User: The target is a bacterial Clan AA aspartic protease.

Target sequence: MSLKPAPKKVYRKHQTGVNKMGLVYAEIDLISIDDIVLSRRGFLDKDKIKQVTINALVDSGAYMLTINENVRAQLDLPFIEKQFGRLADETLLELDVVGPVEVRFENRRTTVDAIVLPGNTEVLLGSIPMEDMDILVDPKQQKLVVNPAHPYVATKHLK

Starting binder sequence: SSSARRLTLDDVVELLREGFSLSSQIGDALAREIEEAPVDDESREEYRERVIALVAAAYAEGRGGDEAEARAELREGLR

Folding the sequences together gives this model.
């Protein structure tokens, strides 16, 4: 499988004054929920459940989990619906929503649908799965962590 | 070792009535059913259409969708 992103624009490793502290990546697992259901019902061996481990960009400015065509194909995620994304130039982009997908980070998990972006873009972990899993970016460590106030089980506001 | 059992047409119908997605595993099971089932009083193509009709109805029941659109998707996906 080729996971080569578009060539990085950062050629200069010595860029002074560029703030690199805004990017946080996290290792997450993505698992086909359809396969989990088939396995639970005895139609698929557990070792055949499609899943991937990837390094996702943590992007609290996005709502949904966002994946690329390669991840969609690896998980064989079925089409659910079309949605529109609005680009900065007001162009509407028609995007497939696929799933359901189980997202796992450390001891937390959630089930979500995902938007598919064309090409081999980075996977984005959006605010919906983060909130459901009660996980957040620790600003001092610049990394994704399970909410330290609730280390064992997620706690969410019900308003 | 593998202990998984094969999806039958009845299994597919039950899953779809419960709202399960039209995944590629469902499509593979349907393709096998259409190709392998014994047929007596009808052609394989006639059987295929009966299976598509049954599955589309189950899918629409489980998901609350348009049965005609489900039929079209099944025809396209089953080739």
């Amino acid at each position: 499988m080729s996971l080569k992103p578009a060539p990085k624009k950062v050629y200069r490793k010595h860029q002074t004054g560029v703030n690199k502290m805004g990017l946080v990546y996290a290792e997450i697992d993505l698992i086909s929920i359809d396969d989990i259901v088939l396995s639970r019902r005895g139609f698929l061996d557990k070792d055949k459940i499609k899943q991937v481990t990837i390094n996702a960009l943590v992007d609290s400015g996005a709502y949904m989990l966002t994946i690329n065509e390669n991840v969609r194909a690896q998980l064989d995620l079925p089409f659910i619906e079309k949605q529109f994304g609005r680009l900065a130039d007001e162009t509407l982009l028609e995007l497939d929503v696929v799933g359901p997908v189980e997202v796992r980070f450390e001891n937390r998990r959630t089930t979500v649908d995902a938007i598919v972006l064309p090409g081999n873009t980075e996977v984005l972990l959006g605010s919906i799965p983060m909130e459901d899993m009660d996980i957040l970016v620790d600003p001092k460590q610049q990394k994704l962590v399970v909410n330290p106030a609730h280390p064992y089980v997620a706690t969410k506001h019900l308003k | 070792s593998s202990s998984a059992r094969r999806l039958t047409l009845d299994d597919v119908v039950e899953l779809l009535r419960e709202g399960f997605s039209l995944s590629s595993q469902i499509g593979d099971a349907l393709a096998r059913e259409i190709e392998e089932a014994p047929v007596d009083d009808e052609s394989r193509e006639e059987y295929r259409e009966r299976v598509i009709a049954l599955v589309a109805a189950a899918y629409a029941e489980g998901r609350g969708g348009d049965e005609a659109e489900a039929r079209a998707e099944l025809r396209e996906g089953l080739r």

All structures and outcomes here are computed predictions, with nothing measured in a lab.

The first step changes binder Leu7, a loop residue resting against target Phe43. Could Leu7→Ser give a tighter hold?

Expert: No, the predicted hold is far looser, and the binder can no longer be placed reliably. Serine is probably too small and polar to cover the target's aromatic ring. The starting design remains the baseline.

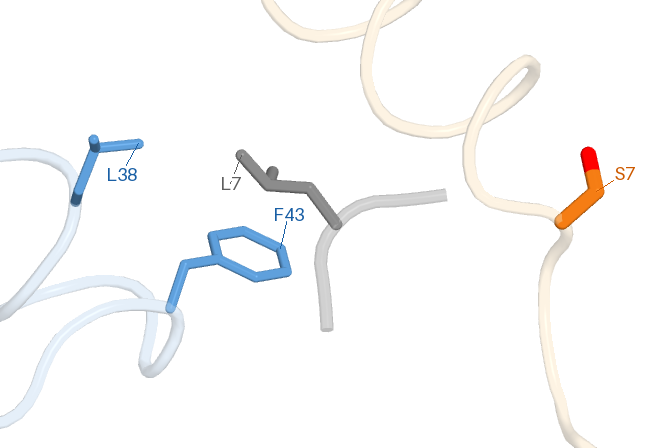
Leu7→Ser overlaid on the earlier pose near target Leu38 and Phe43, with the old side chain gray, the new one orange and target residues blue. Each close-up shows one of several predicted models, with close polar atoms joined by dashes; the discussion ignores those that don't recur across predictions.

User: Binder Arg5, in the same loop, touches target Phe43 and hydrogen-bonds to the backbones of Arg41 and Gly42. How does Arg5→Lys compare with the baseline?

Expert: It is predicted to bind comparably and is not kept. Lysine loses the Arg41 bond but retains the others and leans on Gly42, while binder Leu7 gains target Leu38. The Gly42 bond joins backbone to backbone, which may explain the tolerance.

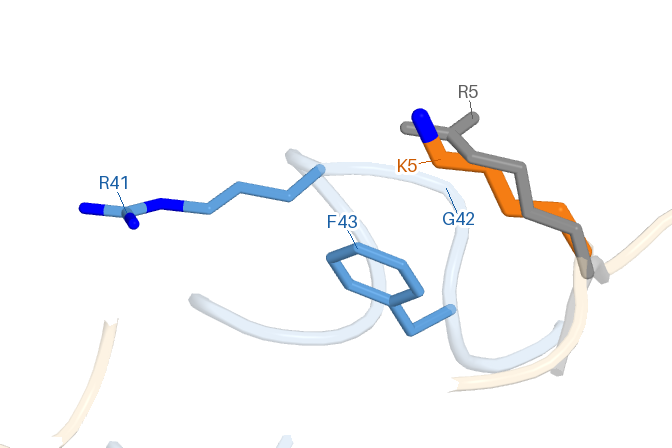
Arg5→Lys beside target Arg41, Gly42 and Phe43.

User: Glu18, in the binder's first helix, forms a salt bridge with target Arg41. Is Glu18→Met good or bad for binding?

Expert: Bad, according to the prediction, so Glu18 stays. No dependable pose emerges, but the likely cost is the charge pairing, which neutral methionine cannot supply.

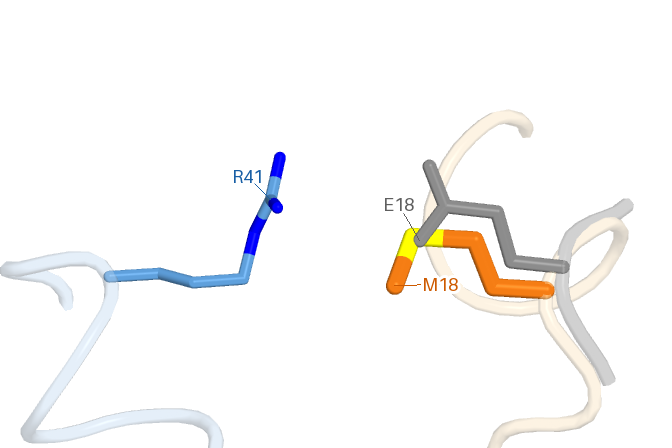
Glu18→Met beside target Arg41.

User: Binder Arg5 and Leu7 touch target Phe43, and Leu15 in the first helix lies against target Arg41. Do Arg5→Ser, Leu7→Tyr and Leu15→Phe make the binder stickier?

Expert: No, it is modelled as far less sticky, with an uncertain placement, and the set is dropped. The larger rings may fit poorly where the leucines sit, though no single change can be blamed.

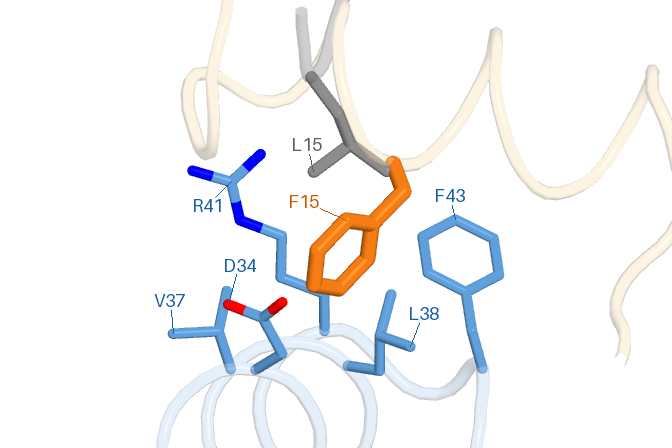
Leu15→Phe overlaid on the earlier pose near target Leu38, Arg41 and Phe43.

User: Gln25, in the binder's second helix, hydrogen-bonds to target Asp35 and touches Leu38. Does binding rise after Gln25→Tyr?

Expert: Yes, predicted binding rises, making this the new baseline. Tyrosine hydrogen-bonds to target Asp35 and Lys50 and lies against Asp35, Leu38 and Leu44. It seems to suit this mixed patch, offering a ring to the leucines and a hydroxyl to the charged residues.

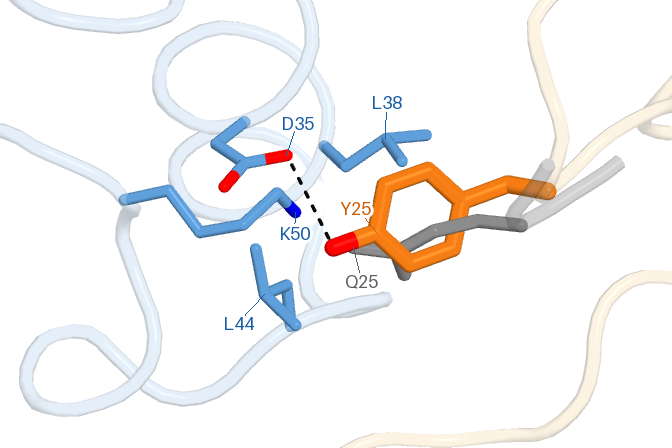
Gln25→Tyr among target Asp35, Leu38, Leu44 and Lys50.

User: Binder Ser23, in the loop before that helix, only grazes target Asp34 and Pro78. Does Ser23→Trp improve complementarity?

Expert: No, computed binding worsens, so serine stays. Tryptophan finds no lasting partner. Nearby contacts shift: binder Phe20 trades target Leu38 for Arg41, Leu15 reaches target Phe43, and Ser21 gains a backbone bond to target Asp34. The bulky ring may disturb the loop's seating.

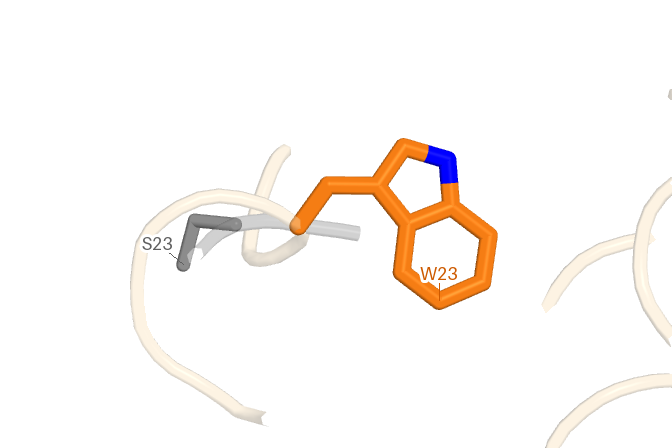
Ser23→Trp with the old binder overlaid on the new pose and no target residue close enough to draw.

User: In that loop, binder Ser21 hydrogen-bonds to target Asp34 and touches Pro78. Could Ser21→Lys tighten the hold?

Expert: No, the expected hold is much looser, with no trustworthy pose, and the change is discarded. Although lysine could in principle pair with aspartate, it is probably too long for the place serine occupies.

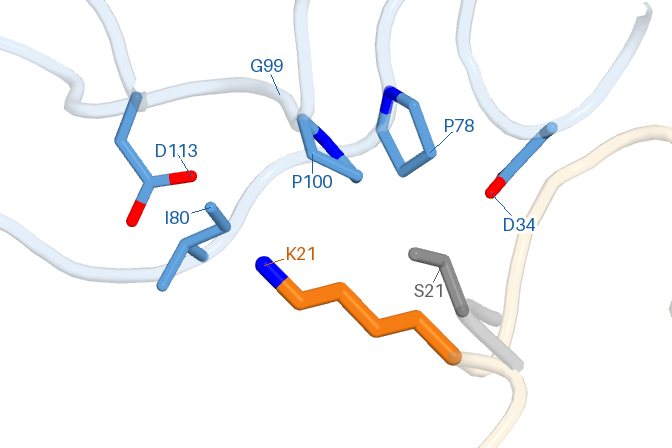
Ser21→Lys near target Asp34, Pro78 and Pro100.

User: Binder loop residue Phe20 sits against target Asp34, Val37 and Leu38, while Glu73 in the fourth helix brushes target Phe79. How does the binder compare after Phe20→Arg and Glu73→Val?

Expert: It is predicted to bind far worse than the baseline, which stands. The pose is unresolved. Putting a charge against valine and leucine is a plausible cause, but the changes are not separated.

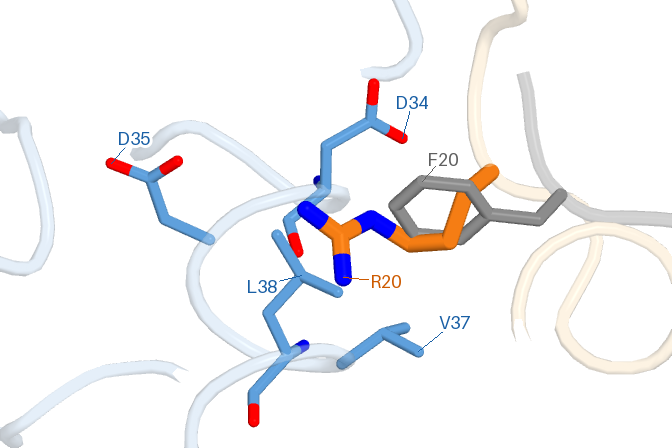
Phe20→Arg overlaid on the earlier pose near target Asp34, Asp35, Val37 and Leu38.

User: Binder loop residue Arg6 skims target Phe43, Glu18 pairs with target Arg41, and Tyr25 spans the patch from target Asp35 to Lys50. Are Arg6→Ala, Glu18→Ala and Tyr25→Gln good or bad together?

Expert: Bad for predicted binding, so none is kept. Ala6 still skims the ring, Ala18 loses the salt bridge, and Gln25 gives up target Lys50 and Leu44. The earlier comparison of glutamine with tyrosine suggests that the reversal contributes.

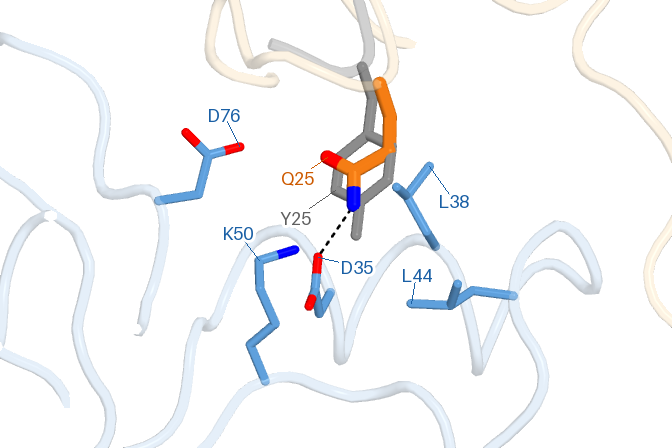
Tyr25→Gln near target Asp35, Leu38, Leu44 and Lys50.

User: Binder Leu7 rests on target Phe43, and Ser23 hardly reaches target Asp34 and Pro78. Do Leu7→Met and Ser23→Asn make it stickier?

Expert: Yes, far stickier in the prediction, and both enter the baseline. Met7 keeps target Phe43, which binder Leu15 now also touches. Asn23 hydrogen-bonds to target Asp34 and takes over the Pro78 contact from binder Ser21. Asparagine's extra reach and methionine's flexibility may both help, but their shares are unknown.

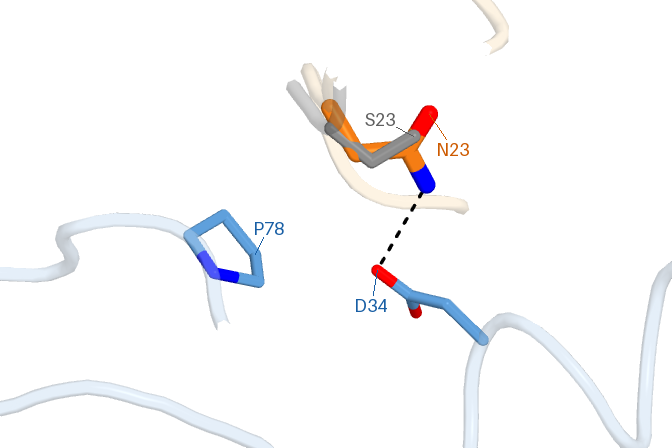
Ser23→Asn beside target Asp34 and Pro78.

User: Binder Glu18 pairs with target Arg41, and Tyr25 bonds to target Asp35 and Lys50. Does binding rise after Glu18→Gln and Tyr25→Asn?

Expert: No, modelled binding falls steeply, and the baseline holds. Gln18 offers target Arg41 only a neutral hydrogen bond. Asn25 keeps target Asp35 and Leu38 but misses Leu44 and Lys50, and binder Asn23 leaves target Pro78. Hydrogen bonding apparently cannot replace the lost charge and ring together.

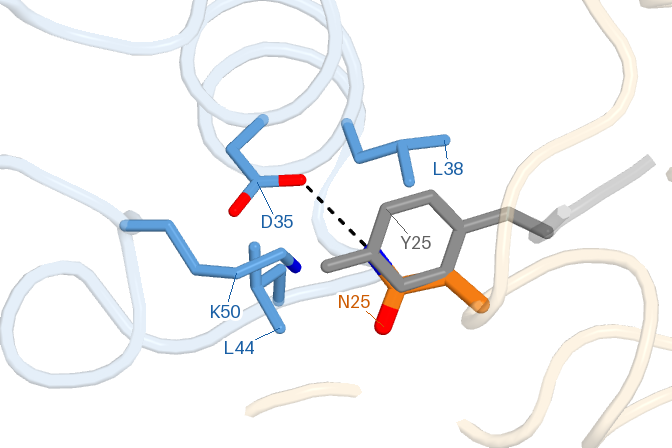
Tyr25→Asn among target Asp35, Leu38, Leu44 and Lys50.

User: In the binder's second helix, Ser24 hydrogen-bonds to target Asp76, next to Tyr25 and its bonds to target Asp35 and Lys50. Do Ser24→Leu and Tyr25→Phe improve the fit?

Expert: No, predicted binding worsens, and both are dropped. Leu24 touches Asp76 and bonds to it through backbone. Phe25 contacts target Leu38 and Phe43 but makes no hydrogen bonds. Each change removes a hydroxyl, and either loss could matter beside these charged residues.

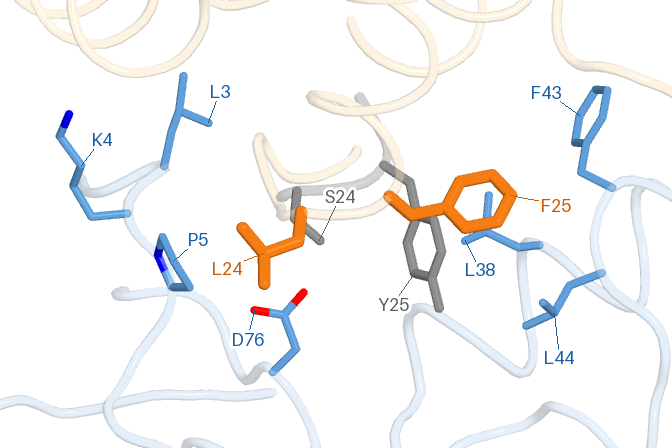
Tyr25→Phe and Ser24→Leu near target Leu38, Phe43, Leu44 and Asp76.

User: In the binder's opening loop, Ser3 and Ala4 hydrogen-bond to target Asp45, and Ala4 nestles against target Phe43 and Leu44. Tyr25 also touches Leu44. Could Ser3→His, Ala4→Lys and Tyr25→Val give a tighter hold?

Expert: No, the computed hold is far looser, so the baseline stays. His3 just grazes target Gly42, Lys4 merely touches Asp45, and Val25 keeps only Leu38. Binder Ser2, Ser21 and Asn23 lose hydrogen bonds too. Larger residues may unseat the loop, while valine probably lacks reach.

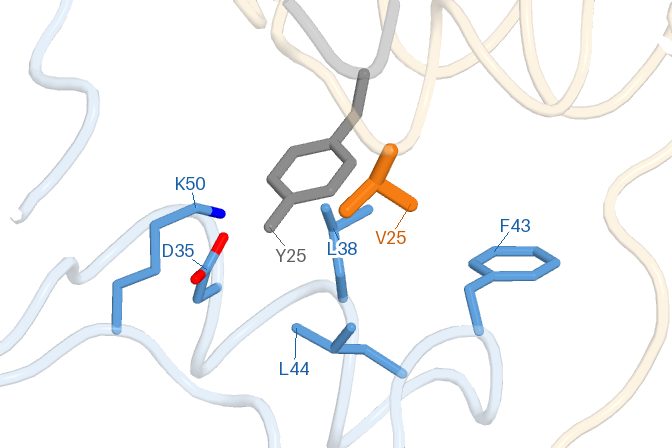
Tyr25→Val near target Asp35, Leu38, Phe43, Leu44 and Lys50.

User: Tyr59, in the binder's third helix, has no persistent target contact. How does Tyr59→Trp compare with the baseline?

Expert: It is expected to bind far worse and is not adopted. Trp59 has no lasting contact either, yet binder Ser21 and Tyr25 lose their bonds to target Asp34 and Asp35, respectively. Direct contacts do not explain this; the bigger ring might alter the binder's own packing.

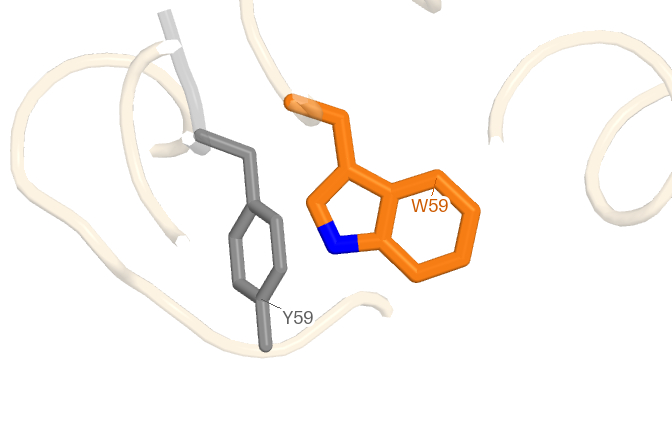
Tyr59→Trp, with no target residue close enough to draw.

User: Binder Asp28 and Ala31 in the second helix and Glu45 in the third also lack stable target contacts. Good or bad: Asp28→Glu, Ala31→Arg and Glu45→Asp?

Expert: Good, by the prediction, and all three join the baseline. None of the new residues engages the target consistently, so the contacts leave the gain unexplained.

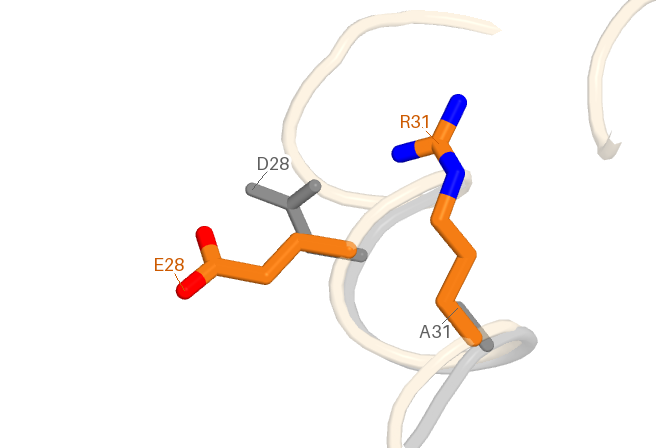
Ala31→Arg and Asp28→Glu, with no target residue close enough to draw.

User: Binder Phe20 covers target Asp34, Val37 and Leu38, while Val12 in the first helix and Asp66 in a loop have no regular target partner. Do Val12→Ala, Phe20→Met and Asp66→Ser make it stickier?

Expert: No, it is modelled as about equally sticky, and the baseline is unchanged. Met20 covers the same residues, suggesting that another large nonpolar side chain can serve. Binder Leu15 shifts from target Arg41 to Leu38, and Ser21 loses its bond to target Asp34.

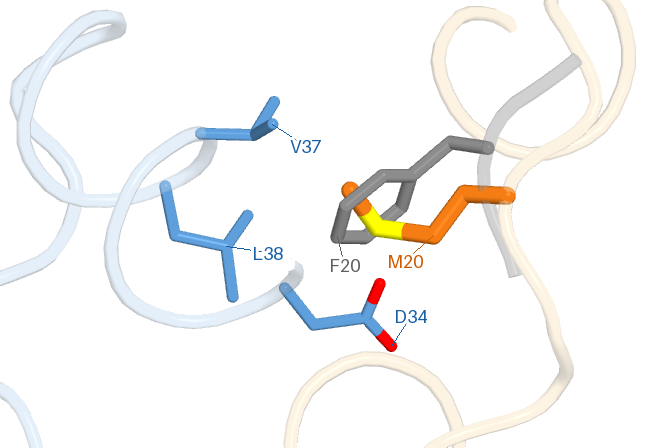
Phe20→Met beside target Asp34, Val37 and Leu38.

User: Binder Met7 and Leu15 both touch target Phe43, and Leu15 also meets target Arg41. Does binding rise after Met7→Leu and Leu15→Gln?

Expert: No, predicted binding drops sharply, leaving no reliable pose, and neither is kept. Earlier baselines dock with Leu7, so polar Gln15 beside the target's ring is the likelier cause of the lost pose, although the reversal may also cost something.

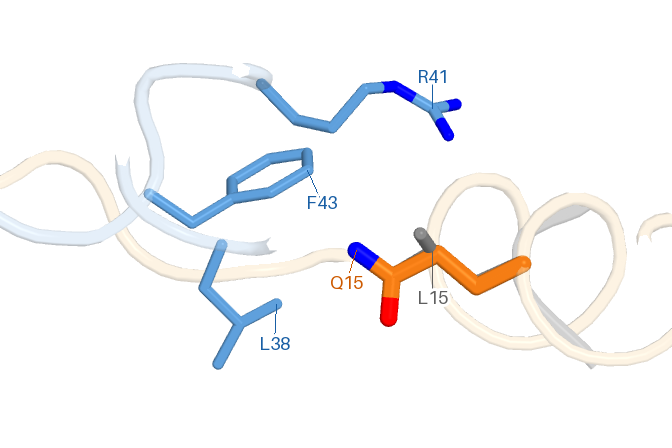
Leu15→Gln overlaid on the earlier pose near target Leu38, Arg41 and Phe43.

User: Binder Tyr25 engages target Asp35, Leu38, Leu44 and Lys50, while Arg31 has no settled target contact. Do Tyr25→Val and Arg31→Ala improve complementarity?

Expert: No, computed binding worsens greatly, and both are discarded. Val25 again retains only target Leu38, and binder Asn23 loses target Asp34 and Pro78. Losing tyrosine's reach and hydroxyl is the likely reason, but an effect of Arg31→Ala cannot be excluded.

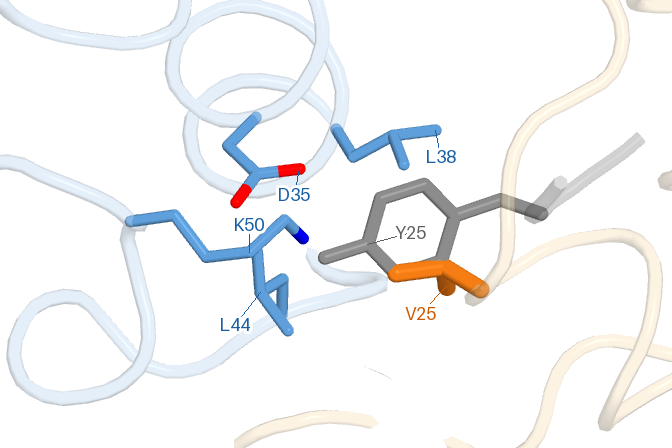
Tyr25→Val among target Asp35, Leu38, Leu44 and Lys50.

User: Which design comes out best, and what does this target want from a binder?

Expert: The best design carries Leu7→Met, Ser23→Asn, Gln25→Tyr, Asp28→Glu, Ala31→Arg and Glu45→Asp. It is predicted to bind far better than the start, with a confidently modelled interface.

Final sequence: SSSARRMTLDDVVELLREGFSLNSYIGEALRREIEEAPVDDESRDEYRERVIALVAAAYAEGRGGDEAEARAELREGLR

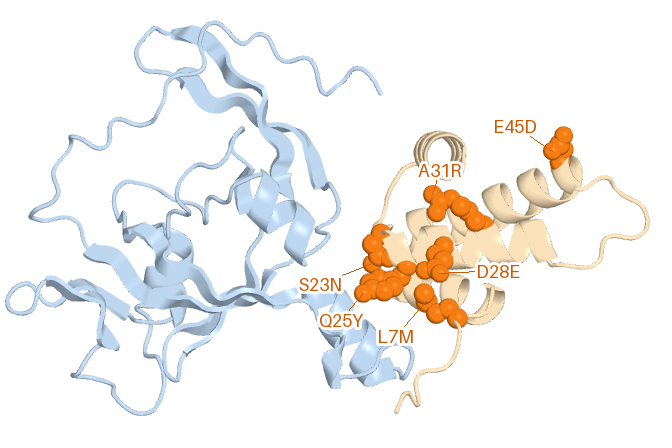
The final complex, with the target pale blue, the binder pale orange and side chains that differ from the start as orange spheres.

The predictions favor nonpolar cover for target Phe43, Val37 and Leu38, supplied by binder Met7, Leu15 and Phe20, with methionine apparently acceptable at position 20. At position 25 they favor tyrosine, whose ring meets target Leu38 and Leu44 while its hydroxyl can bond to Asp35 and Lys50.

Around that core, they favor a negative charge at binder position 18 for target Arg41, which binder Glu14 also pairs with, and compact polar residues: Ser21 and Asn23 for target Asp34, and Ser24 for target Asp76. The binder's small Ser2, Ser3 and Ala4 hold target Asp45, and position 5 accepts arginine or lysine.

They disfavor serine at binder position 7, lysine at 21, tryptophan at 23 and removing the charge at 18. Combined changes also argue, less directly, against glutamine at 15, arginine at 20 and bulk at 3 and 4. Even positions without target contacts need care, since tryptophan at 59 greatly weakens predicted binding.